# Substitutions in a minibinder against a YlbF family regulator

The target is a YlbF family regulator from Bacillota, possibly one domain of it.

Target sequence: MPIIAKAMELGTEIANSGELKAFREAEAAVLANAEAYDLIRQYQNGQREIQEARAGGRVLSDEQQQDFQAMQEKLMANTVVKNYFESQQRFDQVIQTINQILQQAISGNSCSGSSGG

Starting minibinder: SLSSLSPEIRLAALYIMNRQVQFMQNFYLEYMEANGEPSDEEVVRMFYDIEDELDEQIREVAKEA

The two are predicted to dock like this:
Amino acid sequence: MPIIAKAMELGTEIANSGELKAFREAEAAVLANAEAYDLIRQYQNGQREIQEARAGGRVLSDEQQQDFQAMQEKLMANTVVKNYFESQQRFDQVIQTINQILQQAISGNSCSGSSGG
Amino acid sequence: SLSSLSPEIRLAALYIMNRQVQFMQNFYLEYMEANGEPSDEEVVRMFYDIEDELDEQIREVAKEA
Repeated sequence: MPIIAKAMELGTEIANSGELKAFREAEAAVLANAEAYDLIRQYQNGQREIQEARAGGRVLSDEQQQDFQAMQEKLMANTVVKNYFESQQRFDQVIQTINQILQQAISGNSCSGSSGG
Repeated sequence: SLSSLSPEIRLAALYIMNRQVQFMQNFYLEYMEANGEPSDEEVVRMFYDIEDELDEQIREVAKEA
């Protein structure tokens, strides 16, 4: 079971990583701050609405697009919200780097691999 | 078995799964747009339902860790 043992070691390193710790702390700060929580909820609901509209074949008006751009600026002006998204991005980079390493290893063992996602 | 993992490792796995689901959703949406096809409403809803469930599980396991 060498593969499983190595996977457990990796999981332990991720669990103890500064990136995950920072992301969890930023999440806790959002949950403790009603303004930050409300802003993130509004943004997430807006994103969901956009993606559901696009799947239904609808096009957002120029006004709706401008409203979402203004919301993004408002989010990044809030320090708690900004830190949440920045810490999430740093954690995402760790996970995506791991994905890229695994993808490269698989593609090196396979003729059909291509870059993606 | 994997179910015997510590709460800390289980929590990390949930955070990883949450990000992986987001990456898959982003890939799906970008792929459909690049191919000029509308996204399937049920698939989009499925991704958001999974994200909601993972967020809930993270909160529950975080109480143990």

All structures and binding effects here are computed predictions, not experimental findings.

Mutant 1. With Y to R at position 15 and F to A at position 23, the binder is predicted to associate far less readily than its parent, the best design so far. Both sites lie in the binder's first helix. Y15 rests against target L20, F23, R24, E27 and F91 and hydrogen-bonds to E27, while binder F23 covers target D92, I95 and Q96. The mutant has no reliable pose, plausibly because two broad aromatic surfaces disappear together.

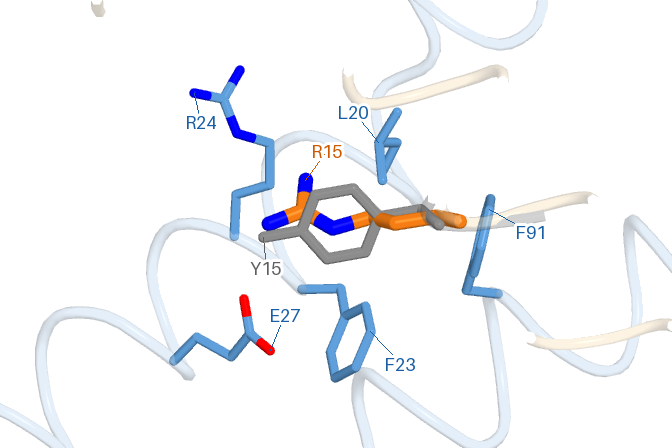
Y to R at position 15, overlaid on the parent's pose near target L20, F23, R24, E27 and F91, with the old side chain gray, the new orange and the target's residues blue. These views use one predicted model apiece and draw its polar contacts as dashes; the text follows the consensus of the predictions, so the two can differ.

Mutant 2. It would seem that I to P at position 9 and E to N at position 41 leave predicted affinity far lower. I9 only grazes target T12, while E41, in the second helix, lies against target A55 and G56. No dependable complex emerges. Proline may disturb the first helix, but its effect cannot be separated from asparagine's.

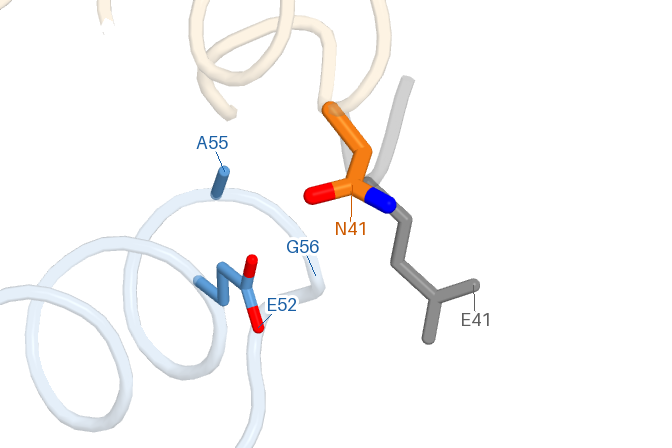
E to N at position 41, with target E52, A55 and G56.

Mutant 3. On this prediction, Y to D at position 15 and F to Y at position 23 would make binding far weaker. The pose becomes uncertain. Aspartate probably cannot replace a ring among target L20, F23 and F91, and it brings negative charge toward target E27. The added hydroxyl at 23 is not tested alone.

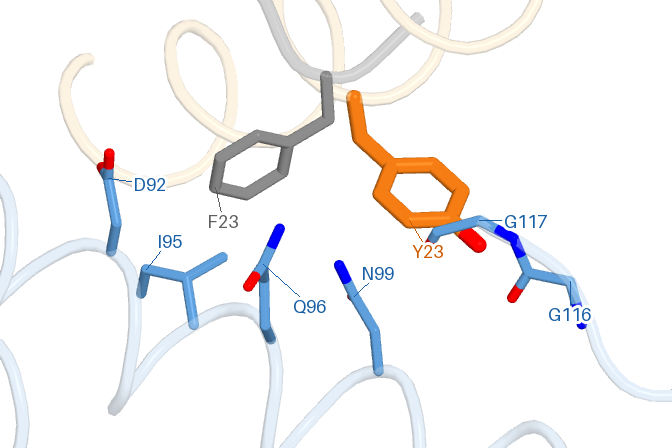
F to Y at position 23, overlaid on the parent's pose near target D92, I95, Q96 and N99.

Mutant 4. The main point about A to V at position 12 and R to D at position 19 is that they greatly weaken the modelled interaction. In the parent, A12 meets target A15, and R19 lies along target Q88 and F91 and forms a salt bridge with D92. Reversing that charge or crowding A15 could explain why no convincing pose remains.

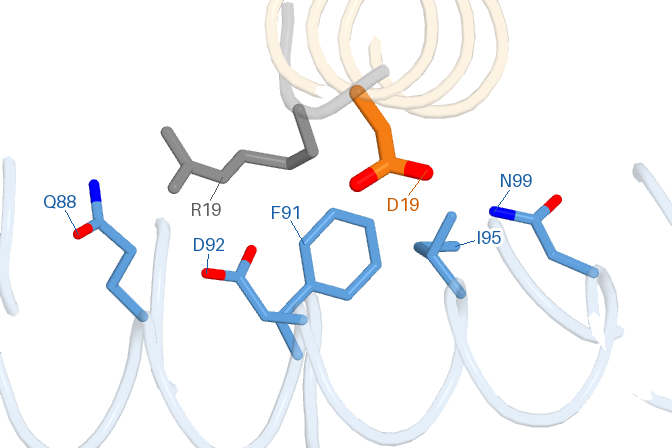
R to D at position 19, overlaid on the parent's pose near target Q88, F91, D92 and I95.

Mutant 5. Combining Y to W at position 15 with R to Y at position 19 gives what is predicted to be a far worse binder. Its placement is unreliable. Tryptophan is bulkier and lacks the hydroxyl suited to target E27, and tyrosine cannot form a salt bridge with target D92, so aromatic character alone seems insufficient.

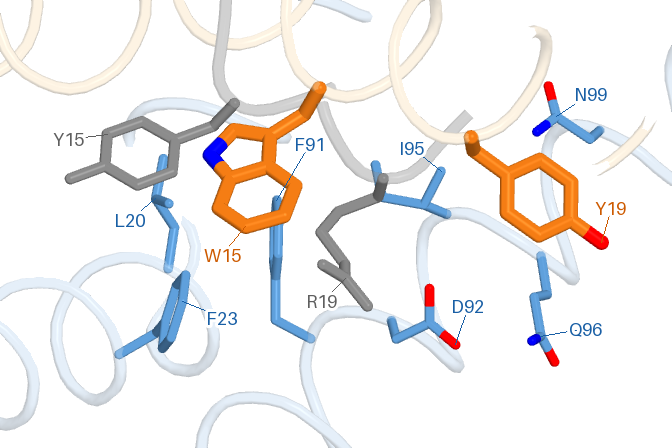
Y to W at position 15 and R to Y at position 19, with target L20, F23, F91 and D92.

Mutant 6. The binder carrying L to R at position 11 and A to I at position 12 is expected to associate far less readily than the parent. Again there is no trustworthy pose. Arginine would put positive charge where leucine touches target R24, and isoleucine may overfill the space beside target A15.

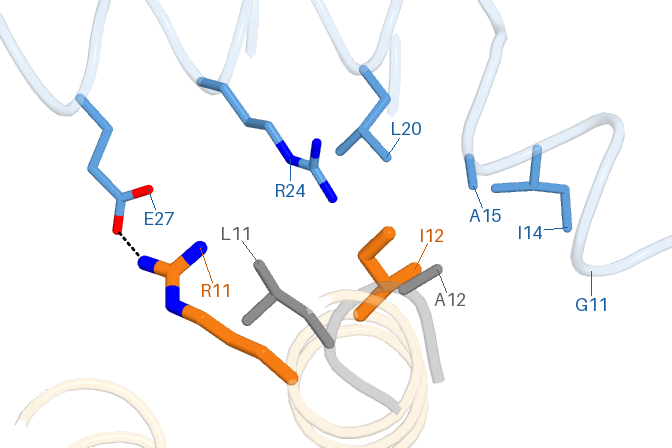
L to R at position 11 and A to I at position 12, with target A15, L20 and R24.

Mutant 7. It appears that R to N at position 19 and E to M at position 41 leave computed affinity far lower. The complex is poorly defined. Asparagine lacks the reach and charge that let arginine pair with target D92, a likely cost, although methionine near target A55 may also contribute.

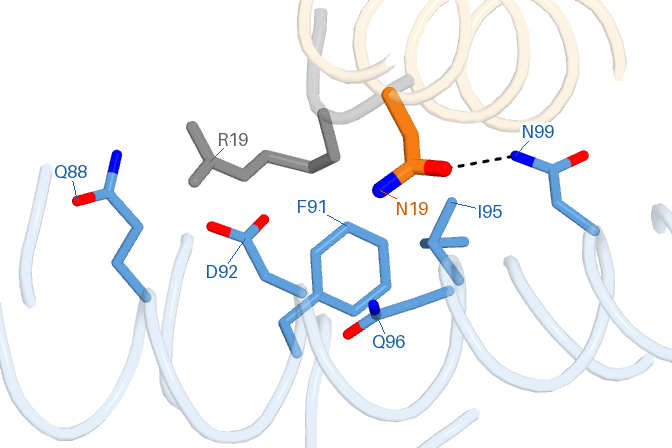
R to N at position 19, with target Q88, F91 and D92.

Mutant 8. On this prediction, S to A at position 39 and E to L at position 41 would make binding about the same. In the loop between the binder's helices, A39 only brushes target R54 and A55, where serine sat against A55. L41 keeps A55 and trades G56 for E52. Binder L5 gains target M8 and binder Y48 gains target E52, but V44 and Y48 lose their packing against target Q51. These changes may cancel, and the parent is retained.

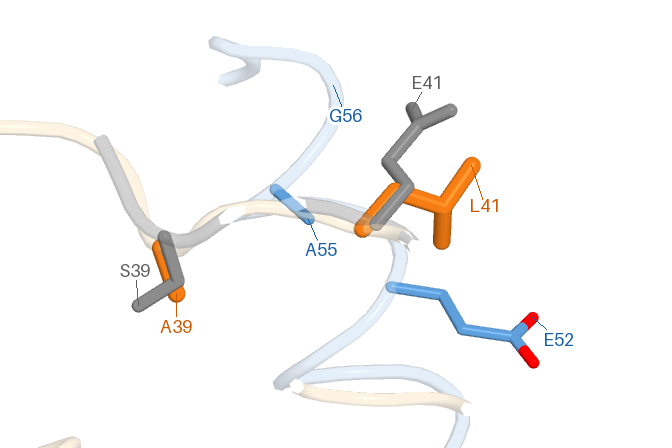
S to A at position 39 and E to L at position 41, with target E52, A55 and G56.

Mutant 9. What matters about R to M at position 19 and Q to M at position 20 is that they sharply weaken the predicted interaction. Q20 normally touches target I95 and hydrogen-bonds to N99. Two methionines offer nonpolar surface but replace neither that bond nor the salt bridge to target D92, which may be why no firm pose is found.

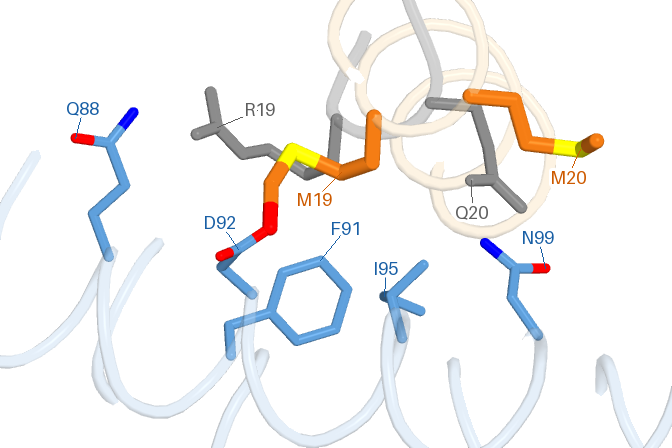
R to M at position 19 and Q to M at position 20, with target F91, D92, I95 and N99.

Mutant 10. Pairing I to A at position 9 with V to T at position 44 yields a far worse binder in the prediction. The pose cannot be trusted. V44, in the second helix, nestles against target Q51, E52 and A55, and threonine makes it more polar, while I9 hardly meets the target. These contacts do not readily explain so large a loss.

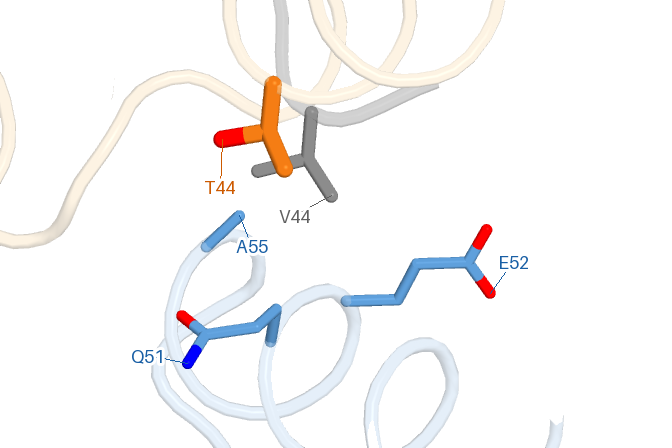
V to T at position 44, with target Q51, E52 and A55.

Mutant 11. With S to L at position 39 and E to L at position 41, the binder is predicted to associate more readily than the parent. L39 spreads across target Q51, R54 and A55, where serine reached only A55, and L41 meets target E52 and A55. Mutant 8 differs only in having alanine at 39, so leucine there makes the difference, presumably by covering more of the target helix. This mutant becomes the parent.

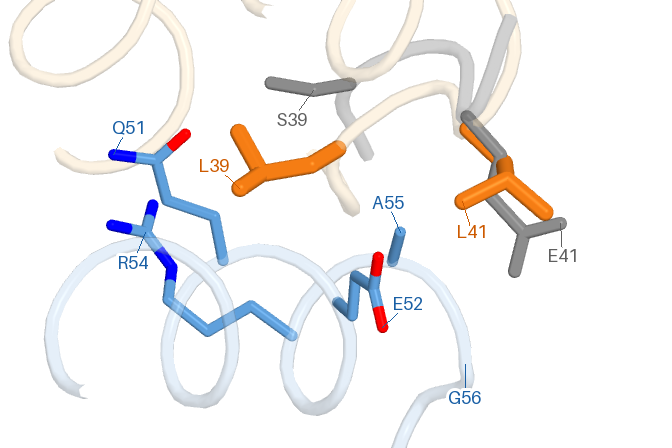
S to L at position 39 and E to L at position 41, with target Q51, E52, R54 and A55.

Mutant 12. It would seem that L to Y at position 11 and A to I at position 12 leave modelled affinity far lower. Y11 lies against target R24 and hydrogen-bonds to E27, and I12 reaches target I14 and L20 as well as A15. However, binder Y15 loses target L20, R24 and its bond to E27, bonding to D92 instead. The larger neighbors appear to displace it, at a cost their new contacts do not repay.

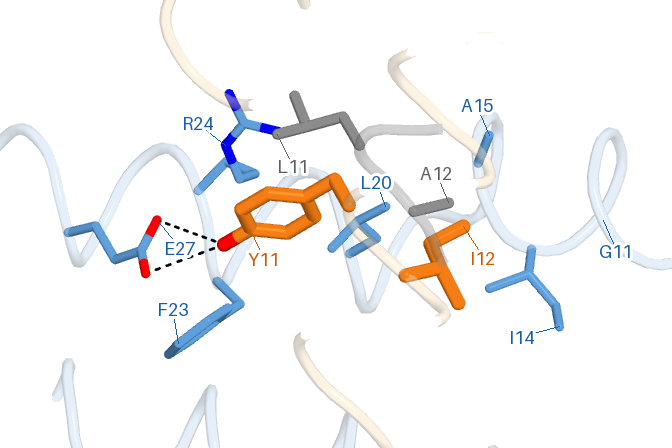
L to Y at position 11 and A to I at position 12, with target I14, A15, L20, R24 and E27.

Mutant 13. On this prediction, I to N at position 9 and Y to W at position 48 would make little difference to binding. N9 remains peripheral. In the second helix, W48 still lies against target R48 and hydrogen-bonds to Q51, giving up tyrosine's contact with E52 and its bond to the R48 backbone. Binder R59 gains target L31, while binder I16 loses target I95. The parent stays.

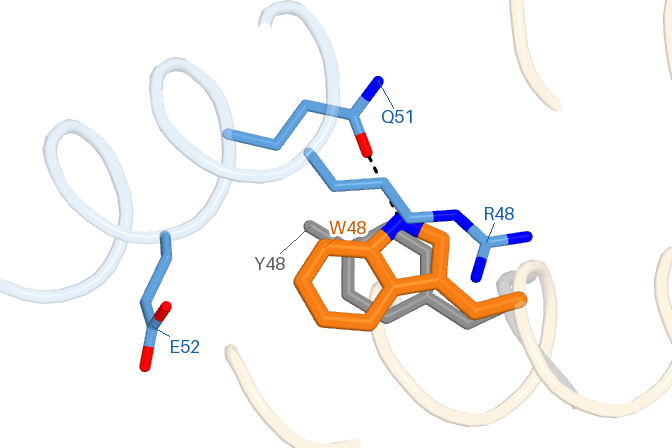
Y to W at position 48, with target R48, Q51 and E52.

Mutant 14. The thing to know about I to V at position 16 and Y to W at position 48 is that they strengthen the predicted interaction. V16, in the first helix, keeps target I14 and I95, and binder R19 now reaches I95 too. W48 again engages target R48 and Q51. The smaller valine may let the helix settle closer, but neither substitution is tested alone. Both pass into the new parent.

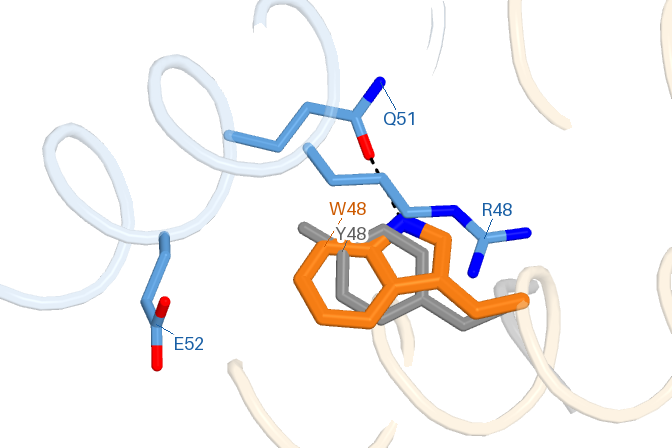
Y to W at position 48, with target R48, Q51 and E52.

Mutant 15. Making N to K at position 18 and D to A at position 40 gives a predicted worse binder. Neither residue at 18 holds a lasting target contact, and alanine loses the loop aspartate's faint touch on target A55. The contacts leave the decline unexplained.

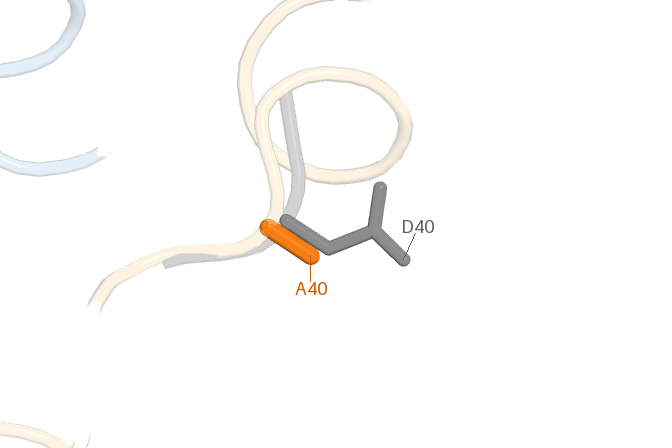
D to A at position 40, with no target residue close enough to draw.

Mutant 16. The binder with L to Y at position 11 and F to M at position 23 is expected to associate less readily than the parent. Y11 retains target R24, and M23 retains target D92, I95 and Q96. Yet binder Y15 no longer packs against target E27, nor binder R19 against target I95, suggesting that the changed shapes loosen the first helix's fit.

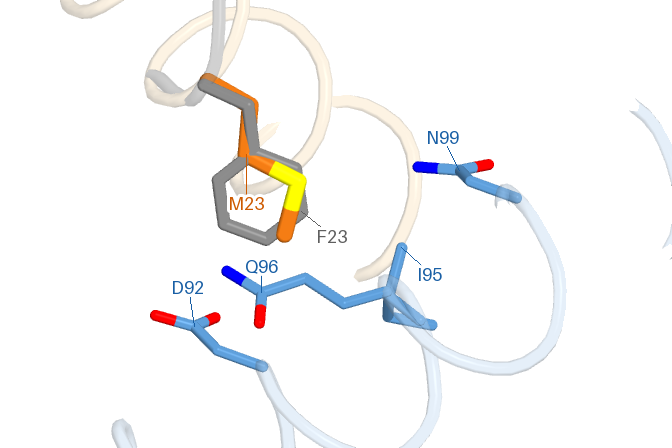
F to M at position 23, with target D92, I95, Q96 and N99.

Mutant 17. It appears that I to V at position 9 and E to S at position 53 leave computed affinity about where it was. V9 rests on target G11, where isoleucine skimmed T12, and neither residue at 53 engages the target steadily. Both sites seem marginal, and the parent is kept.

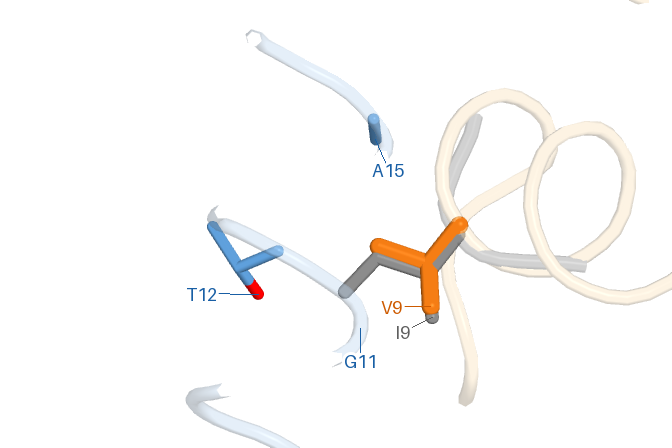
I to V at position 9, with target G11, T12 and A15.

Mutant 18. On this prediction, I to V at position 9 and Q to L at position 25 would leave binding much the same. V9 makes only glancing contacts. L25, in the first helix, gives up glutamine's hydrogen bond to target Q51, while binder A12 gains target I14. That bond seems dispensable here, though the parent stays.

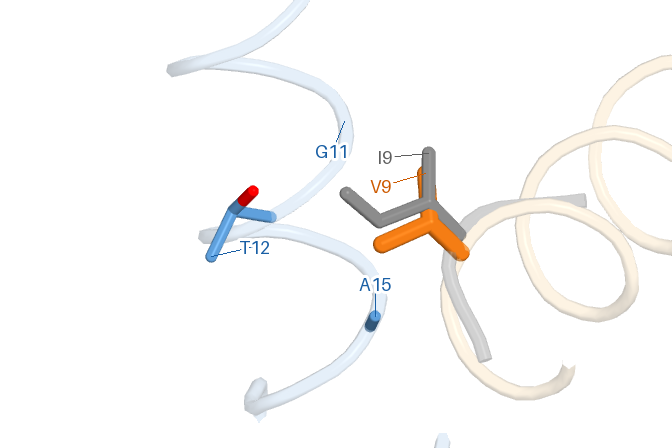
I to V at position 9, with target G11, T12 and A15.

Mutant 19. The main point about E to L at position 8 and Q to L at position 20 is that they weaken the modelled interaction. L8 makes fuller contact with target A15. Binder L20 keeps target I95 but cannot hydrogen-bond to N99, and binder R19 loses I95. As in mutant 9, losing the glutamine is a plausible but unisolated cause.

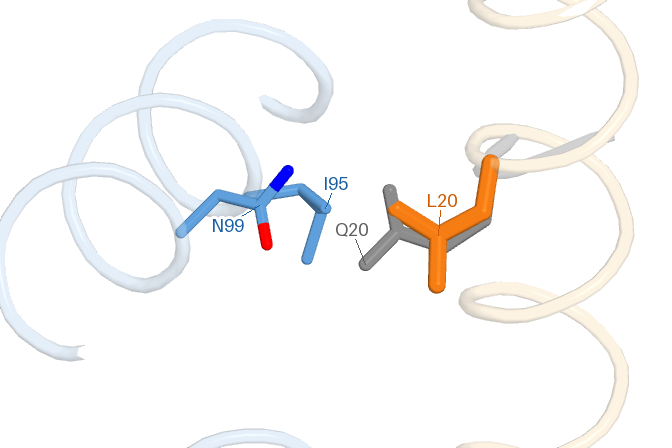
Q to L at position 20, with target I95 and N99.

The best design is mutant 14, which carries V16, L39, L41 and W48. It is predicted to bind far better than the starting design, with a confidently modelled interface.

Final sequence: SLSSLSPEIRLAALYVMNRQVQFMQNFYLEYMEANGEPLDLEVVRMFWDIEDELDEQIREVAKEA

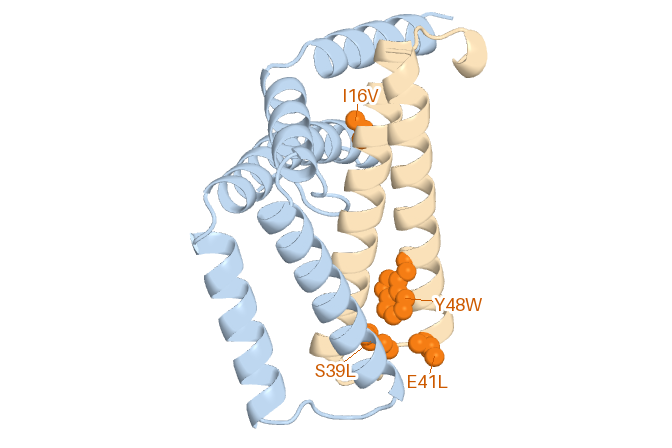
The final complex, with the target pale blue, the binder pale orange and side chains that differ from the start as orange spheres.

The predictions favor a first helix that preserves both shape and polar pairing: Y15 among target L20, F23, E27 and F91, R19 paired with target D92, Q20 bonded to target N99, and F23 over target I95. Beside them, they favor small A12, aliphatic L11 and compact V16 against target I14 and I95.

Along the target helix spanning Q44 to A55, they favor nonpolar cover from binder L39 and L41, with V44 retained and aromatic W48 against target R48. In the final model, binder E51 and D52 also form salt bridges with target R48, and binder R45 with target E52.

Because substitutions come in pairs, most individual penalties are inferred. With that caution, the predictions disfavor replacing Y15 or R19, enlarging positions 11 and 12, placing proline in the first helix, and trading the polar bonds at 19 and 20 for nonpolar bulk.